# A nanobody against an SCP2 sterol-binding domain

The surface this nanobody covers is mostly helical, with a hydrophobic patch beside a pair of loop phenylalanines and charged residues along its rim. It belongs to an SCP2 sterol-binding domain-containing protein from a Pseudomonadota bacterium.

Target sequence: MMILFIIMNDRAIKFMTKPLKVIPPWMQGAGLGLFLGHVVENSPDFKERLEEIDDKYFLFVATDVEQQFYLHIKDNAIKVKLHHPDPPNVTMKGEFSILMGLMTRKVDPDTVFFSRKLEISGDTATALCFKNILDSIE

Starting nanobody: QVQLQESGGGLVQAGGSLRLSCAASGSIISTNDVGWYRQAPGKEREFVAAILSSGITYYADSVKGRFTISRDNAKNTVYLQMNSLKPEDTAVYYCAVWIREDRRRLYWGQGTQVTVSS

Computed backbone of the complex, before any changes:
């Protein structure tokens, strides 16, 4: 499921978000986790640079589909979790298409941060490192 | 080849102001994200403010409303205007730049001491 969102443009991603509202959160988390694992393994430079933000929790809030998930970045890998007892290191709020576009580099991270399409709170330093890691790929 | 020159630190009384500068050669400041960090003795280095290549700024909550980051592209210099300084602002302040030409790796200046007396 999440692979389709990576291939599609912003308009198509919004069209495809309707199924996400009816899919149980644990199933969405598992799908996203499989997808991100694939992305990391196919991007060796990205995988290596995850060490710069090691052992960090990101909370992503997809406001248009009323869903959220945690990414735990650790040991050059990304794990998706639905719950975490402590506050995340970084919170990023925005539309699902923007969040997925950022993660897949379908949108330019500089453009997304410039347009204020993301609301970022928490550890701004970690967020900026993440942005620059995404920008450095390719 | 990356050379960051920080200046403007010093001793100031609480309530006072300082302006820090971070200069670099070439277009490093104008084409990259630039940040200010600080480190008090015995503490981890913490984020203070950043200005992205796009011009967008971010501030730590502890300095919002008191500090202003700005960039002069013609002088290839980033400034941190620090107003209403408090003793807890005492730290070594570091300029940091994510250098696009080096895989957006983060480079640090030497640091400048800011001391705020009560």
């Amino acid at each position: 499921m999440m692979i389709l969102f990576i291939i599609m443009n912003d308009r198509a991603i919004k069209f495809m978000t309707k199924p996400l509202k009816v899919i149980p959160p644990w199933m969405q988390g598992a799908g996203l986790g499989l997808f991100l694992g694939h992305v990391v393994e196919n991007s060796p430079d990205f995988k290596e640079r995850l060490e710069e933000i090691d052992d960090k929790y990101f909370l992503f809030v997809a406001t248009d589909v009323e869903q959220q998930f945690y990414l735990h970045i650790k040991d050059n890998a990304i794990k998706v979790k639905l719950h975490h007892p402590d506050p995340p290191n970084v919170t990023m709020k925005g539309e699902f298409s923007i969040l997925m576009g950022l993660m897949t580099r379908k949108v330019d991270p500089d453009t997304v941060f410039f347009s204020r399409k993301l609301e970022i709170s928490g550890d701004t330093a970690t967020a900026l490192c993440f942005k620059n890691i995404l920008d450095s790929i390719e | 080849q990356v050379q960051l020159q920080e200046s403007g630190g010093g001793l100031v009384q609480a309530g006072g102001s300082l302006r820090l500068s971070c200069a670099a050669s070439g277009s490093i400041i104008s084409t990259n994200d630039v940040g200010w960090y600080r480190q008090a003795p015995g503490k981890e280095r913490e984020f203070v403010a950043a200005i992205l290549s796009s011009g967008i700024t971010y501030y730590a909550d502890s300095v919002k409303g008191r500090f202003t980051i700005s960039r002069d592209n013609a002088k290839n210099t980033v400034y941190l205007q620090m107003n209403s300084l408090k003793p807890e602002d005492t730290a070594v302040y570091y300029c940091a730049v994510w250098i696009r030409e080096d895989r957006r790796r983060l480079y640090w200046g030497q640091g400048t001491q800011v001391t705020v007396s009560s």

All structures and binding outcomes here come from computation, with nothing measured. Numbering runs sequentially along each chain, without an antibody scheme, and every replacement is in the binder.

## CDR3 at the rim, CDR2 at the phenylalanines

The first step is R103H/R104A. Binder Arg103 forms a salt bridge with target Asp45, while binder Arg104 pairs with target Asp110 and Asp135 and hydrogen-bonds to Asn132. The variant is predicted to bind more weakly than the running best, here the starting design. It has no reliable pose; lost polar contacts may matter, but neither replacement can be blamed alone.

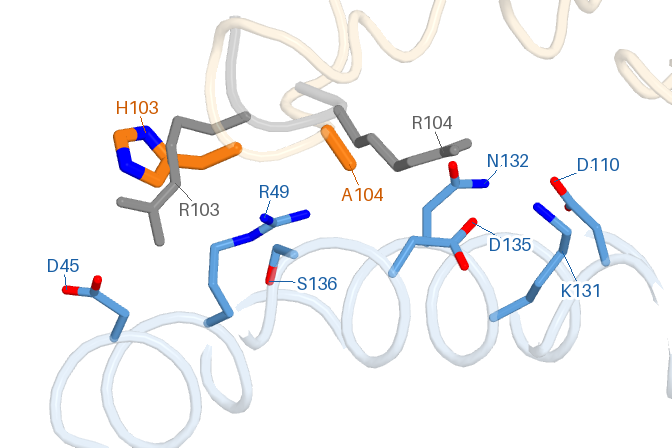
R103H/R104A near target Asp45, Arg49, Asp110 and Asp135, with old side chains gray, new ones orange and target residues blue. Here and below, any dashes link polar atoms that lie close in one sampled model; only those that persist from model to model count as bonds in the text.

L52F changes a CDR2 leucine that rests against target Phe113 and Lys131. The prediction is a large regression from the running best. No convincing placement emerges, suggesting that a rigid ring fits poorly where the leucine sits.

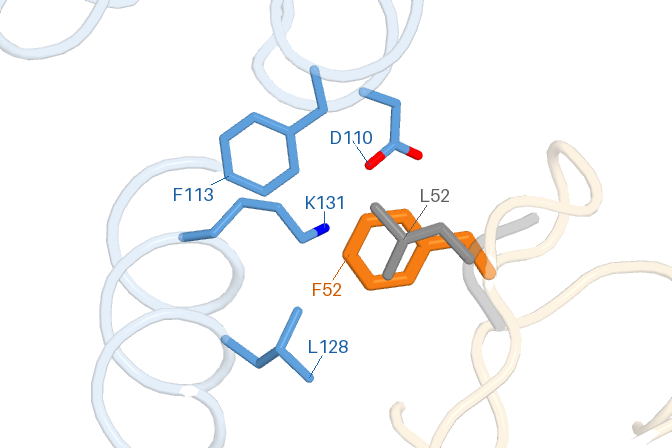
L52F with target Asp110, Phe113, Leu128 and Lys131.

I56F replaces a nearby isoleucine that leans on target Phe114. Computed affinity shows no real departure from the running best. The ring reaches both target Phe113 and Phe114, so there appears to be room, but the added contact brings no clear benefit and isoleucine stays.

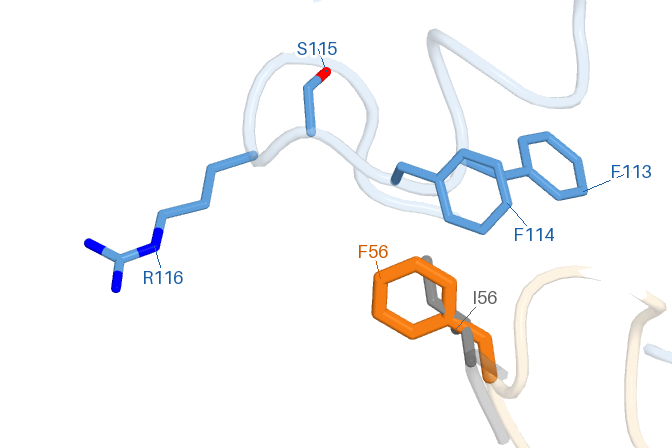
I56F beside target Phe113 and Phe114.

In S54D/R105Q, the binder's serine starts against target Phe114, and its arginine just grazes target Arg49. For this variant, predicted affinity declines. The pose is uncertain; an acid near target Phe114 and Asp110 could be unfavorable, though the glutamine may also contribute.

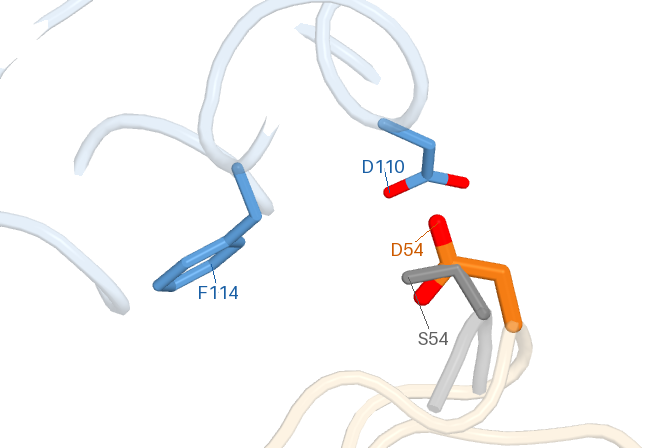
S54D near target Asp110 and Phe114.

R103E reverses the charge of the arginine paired with target Asp45, a binder residue that also makes a backbone hydrogen bond with target Arg49. Modeling suggests that the binder loses affinity. There is no dependable pose, but repulsion between the glutamate and target Asp45 is a reasonable inference.

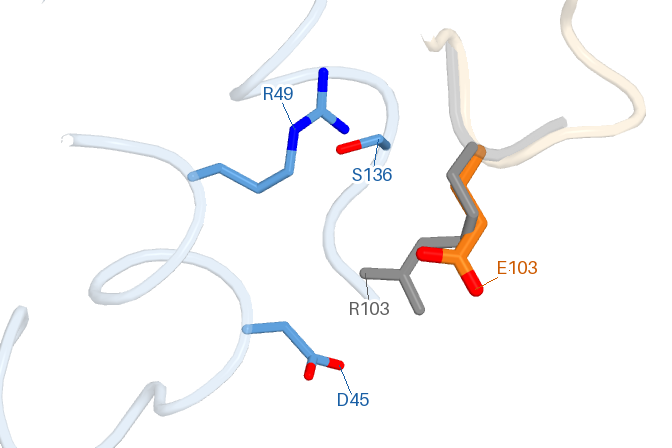
R103E with target Asp45, Arg49 and Ser136.

L52Y puts tyrosine in place of the leucine touching target Phe113 and Lys131. This variant is expected to bind far more weakly than the running best. It cannot be placed reliably, and since phenylalanine fares similarly, aromatic bulk is the likely problem.

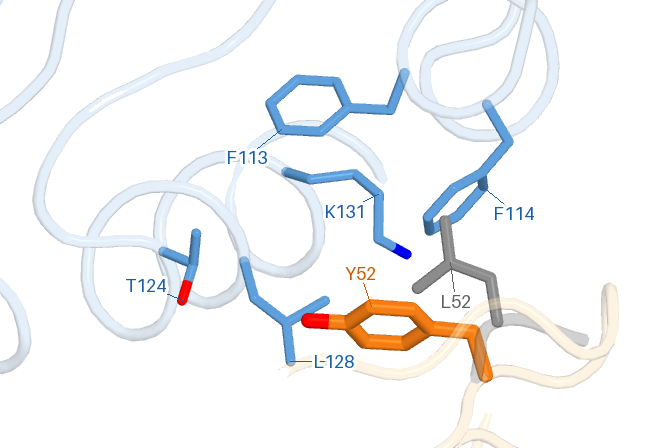
L52Y among target Phe113, Phe114, Leu128 and Lys131.

## The central helix and its flanks

W98Y changes the CDR3 tryptophan lying on target Leu128 and Asn132. The prediction is an improvement on the running best, and the replacement is carried forward. Tyrosine keeps those contacts and adds target Cys129. Target Leu128 now meets binder Leu52 and parts from binder Phe47 and Tyr58, so the smaller ring may let the helix settle more comfortably.

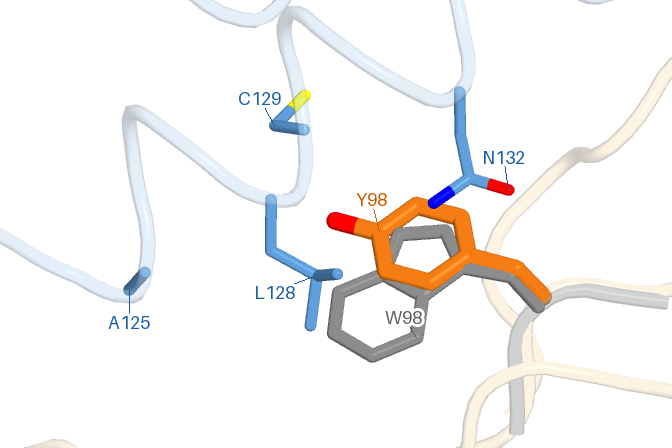
W98Y against target Ala125, Leu128, Cys129 and Asn132.

Next comes D33S/R103Y. In CDR1, binder Asp33 pairs with target Lys131, hydrogen-bonds to Asn132 and touches Leu128; binder Arg103 still pairs with target Asp45. Computed affinity shows a steep decline from the running best. No trustworthy pose results. Losing the aspartate's central polar contacts is a plausible cause, but it is never tested alone.

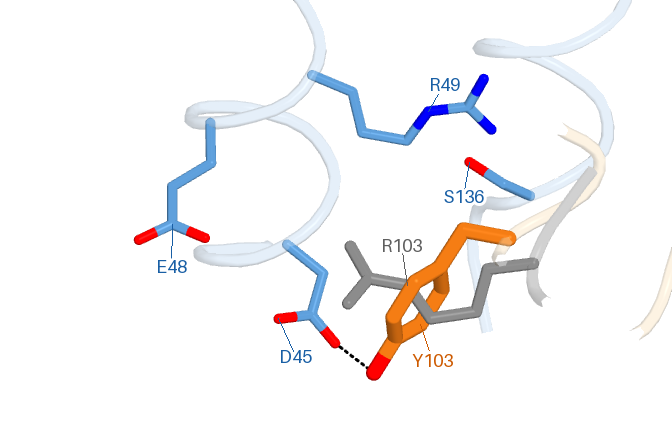
R103Y near target Asp45, Glu48 and Arg49.

Y58L/R103G replaces a CDR2 tyrosine touching target Thr124, together with that same arginine facing target Asp45. Predicted affinity improves, and both replacements join the running best. Binder Leu58 spans target Thr124 and Phe114, while binder Gly103 gives up the salt bridge but keeps the backbone hydrogen bond with target Arg49.

The neighbors adjust too. Binder Arg105 now lies against target Arg49 and pairs with Glu52, and binder Leu52 trades target Lys131 for Phe114. Binder Ser54 leaves target Phe114, and binder Arg104 loses its hydrogen bond to target Asn132. Better hydrophobic packing, a more pliable CDR3 or both could explain the gain.

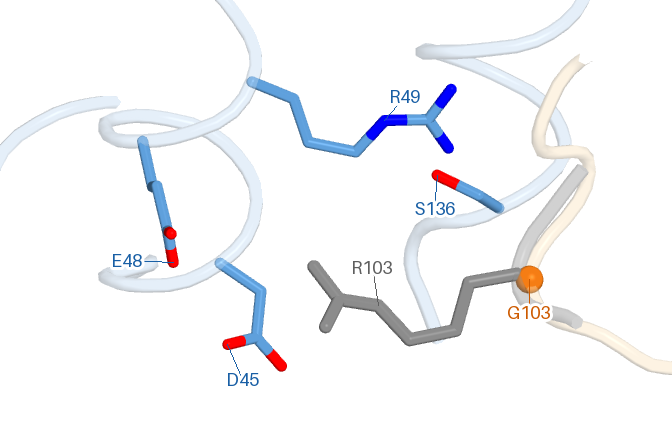
R103G near target Asp45, Glu48 and Arg49.

L58D/R105Y alters the leucine on target Phe114 and Thr124 and the arginine paired with target Glu52. Modeling suggests that the binder loses a great deal of affinity. With the pose unresolved, the likely costs are a charge in a hydrophobic contact and a missing salt bridge, in unknown proportion.

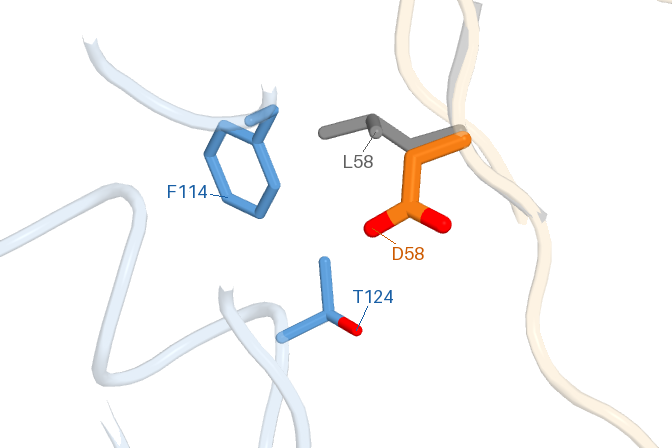
L58D laid onto the earlier design's pose, beside target Phe114 and Thr124.

R104Y replaces the arginine that pairs with target Asp110 and Asp135, lies along Asn132 and Ser136, and sits near the like-charged Lys131. The variant is predicted to bind more strongly than the running best, and it is kept. Tyrosine preserves the packing against target Asn132, Asp135 and Ser136 and the backbone hydrogen bond with Arg49. The salt bridges go, but relief from repulsion and a lower cost of shedding water may outweigh them.

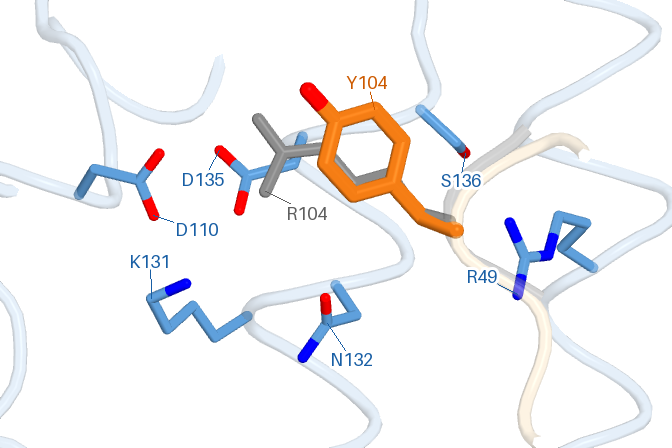
R104Y with target Asp110, Lys131, Asn132, Asp135 and Ser136.

I56F/R105Y changes the isoleucine on target Phe114 and the arginine engaging target Arg49 and Glu52. The prediction is a large regression from the running best, with no settled pose. Because I56F alone is neutral in the starting design, suspicion falls on R105Y, though the background differs and that replacement is never isolated.

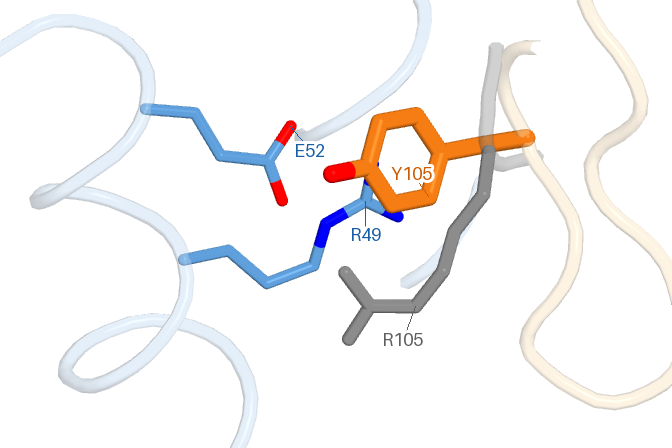
R105Y laid onto the earlier design's pose, near target Arg49 and Glu52.

## Around target Leu128 and Asp110

Y98K puts lysine where the binder's tyrosine covers target Leu128, Cys129 and Asn132. Computed affinity falls far below the running best. The pose shifts, with lysine pairing with target Asp110 and touching Phe113 and Phe114. Binder Asp33 loses target Leu128 and Asn132, and binder Phe47 loses target Thr124. The new salt bridge apparently cannot repay a loosened hold on the helix.

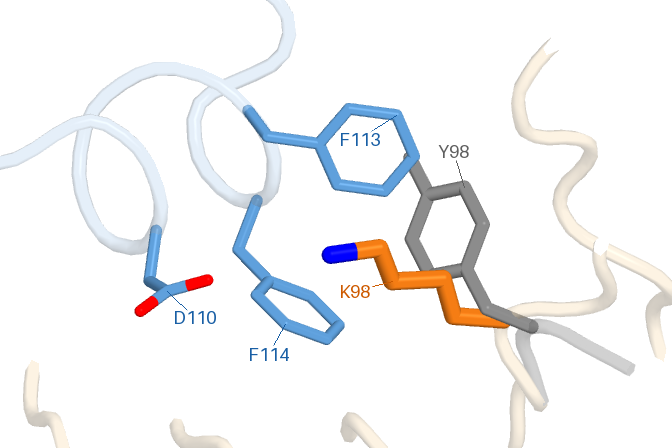
Y98K with the old binder laid onto the new pose, near target Asp110, Phe113 and Phe114.

Y98D/G103D replaces the same tyrosine on the helix, plus the glycine whose backbone bonds to target Arg49. Predicted affinity declines sharply. No credible pose is found; lost ring packing, an acid near the rim's carboxylates and reduced loop freedom could all contribute.

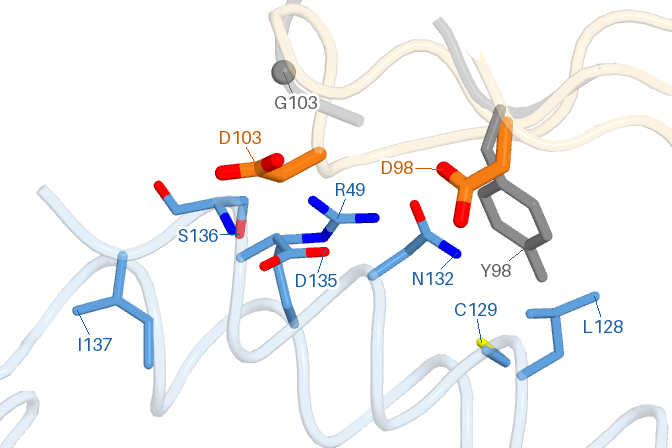
Y98D/G103D laid onto the earlier design's pose, with target Arg49, Leu128, Cys129 and Asn132.

S54R changes a serine that now only brushes target Asp110. Modeling suggests a large loss of affinity. The binder has no well-defined placement, and the serine's slight contact does not explain the result, especially with an acid nearby for arginine to pair with.

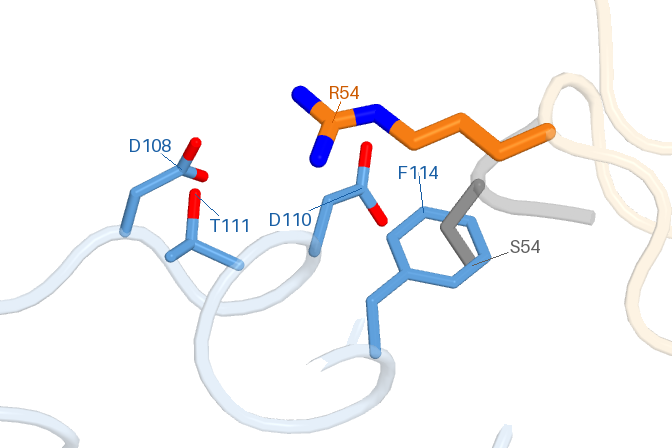
S54R near target Asp108, Asp110, Thr111 and Phe114.

Y98S substitutes serine for the ring on target Leu128, Cys129 and Asn132. The variant is expected to bind far more weakly than the running best. Its pose is uncertain, but serine is neutral, so the missing ring, more than added charge alone, seems to link the losses at this position.

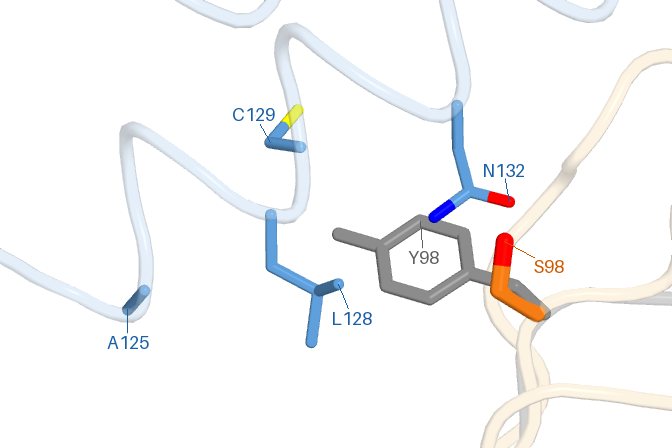
Y98S laid onto the earlier design's pose, beside target Leu128, Cys129 and Asn132.

A50W replaces a CDR2 alanine that scarcely reaches target Leu128. The prediction is a major step back from the running best. Tryptophan does contact target Leu128, but binder Asp33 no longer does, which may mean that the indole crowds its neighbors.

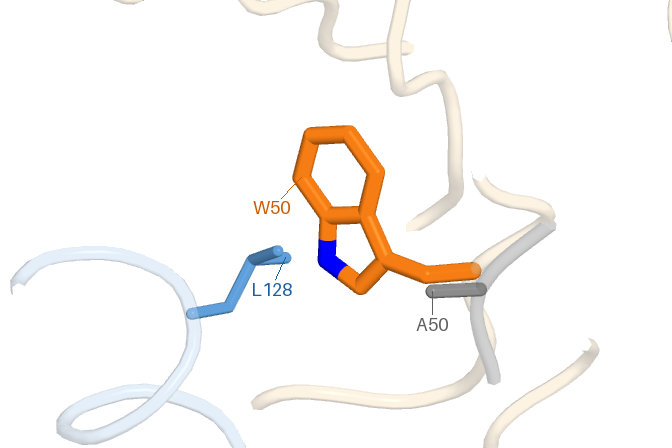
A50W beside target Leu128.

L58V/Y98D changes the leucine on target Phe114 and Thr124 and the tyrosine on target Leu128, Cys129 and Asn132. Computed affinity shows a steep decline from the running best, without a reliable pose. Removing the ring could suffice, judging by Y98S, so the valine's effect remains unknown.

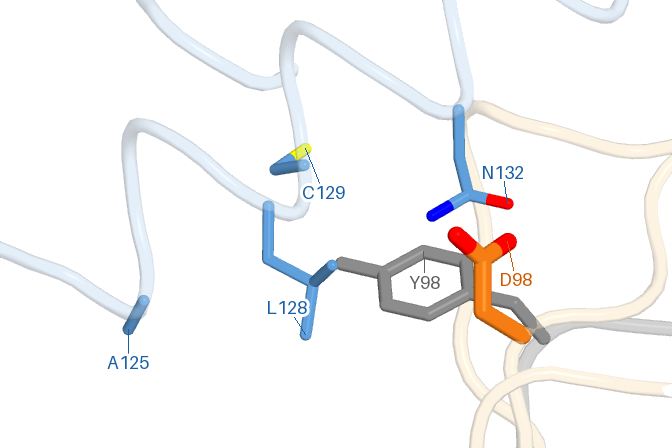
Y98D laid onto the earlier design's pose, near target Ala125, Leu128, Cys129 and Asn132.

## The whole interface

The best design carries Y58L/W98Y/R103G/R104Y and is predicted to bind far better than the start, with a confidently modeled interface.

Final nanobody: QVQLQESGGGLVQAGGSLRLSCAASGSIISTNDVGWYRQAPGKEREFVAAILSSGITLYADSVKGRFTISRDNAKNTVYLQMNSLKPEDTAVYYCAVYIREDGYRLYWGQGTQVTVSS

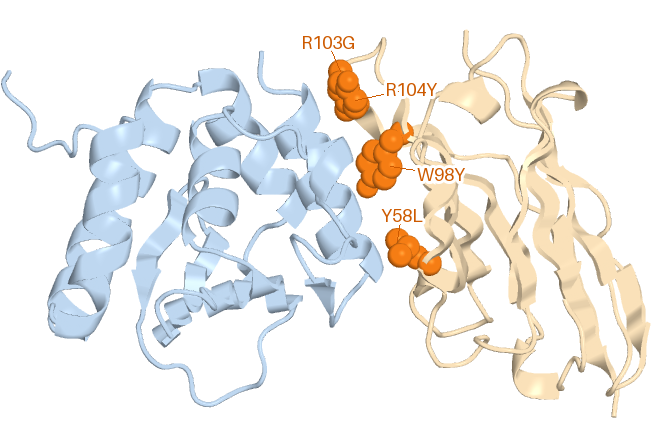
The final complex, with the target pale blue, the binder pale orange and side chains that differ from the start as orange spheres.

On the central helix, the predictions favor an aromatic ring at binder position 98, tyrosine over tryptophan, covering target Leu128, Cys129 and Asn132. They also prefer tyrosine to arginine at binder position 104. Alongside, binder Asp33 pairs with target Lys131, and the untested framework Phe47 rests on target Thr124 and Ala125.

Around target Phe114, the favored design uses aliphatic side chains: binder Leu52, Ile56 and Leu58. At the rim, it has binder Gly103 bonding through its backbone to target Arg49, and binder Arg105 paired with target Glu52. The binder's Leu58 and Gly103 are supported only as a pair.

In the binder, the predictions argue against aromatics at 52, tryptophan at 50, arginine at 54, an acid at 103, and small or charged residues at 98. Evidence against acids at 54 and 58, or against replacing Asp33 or Arg105, comes only from combined replacements. Overall, the predictions favor well-fitted packing over additional bulk or charge.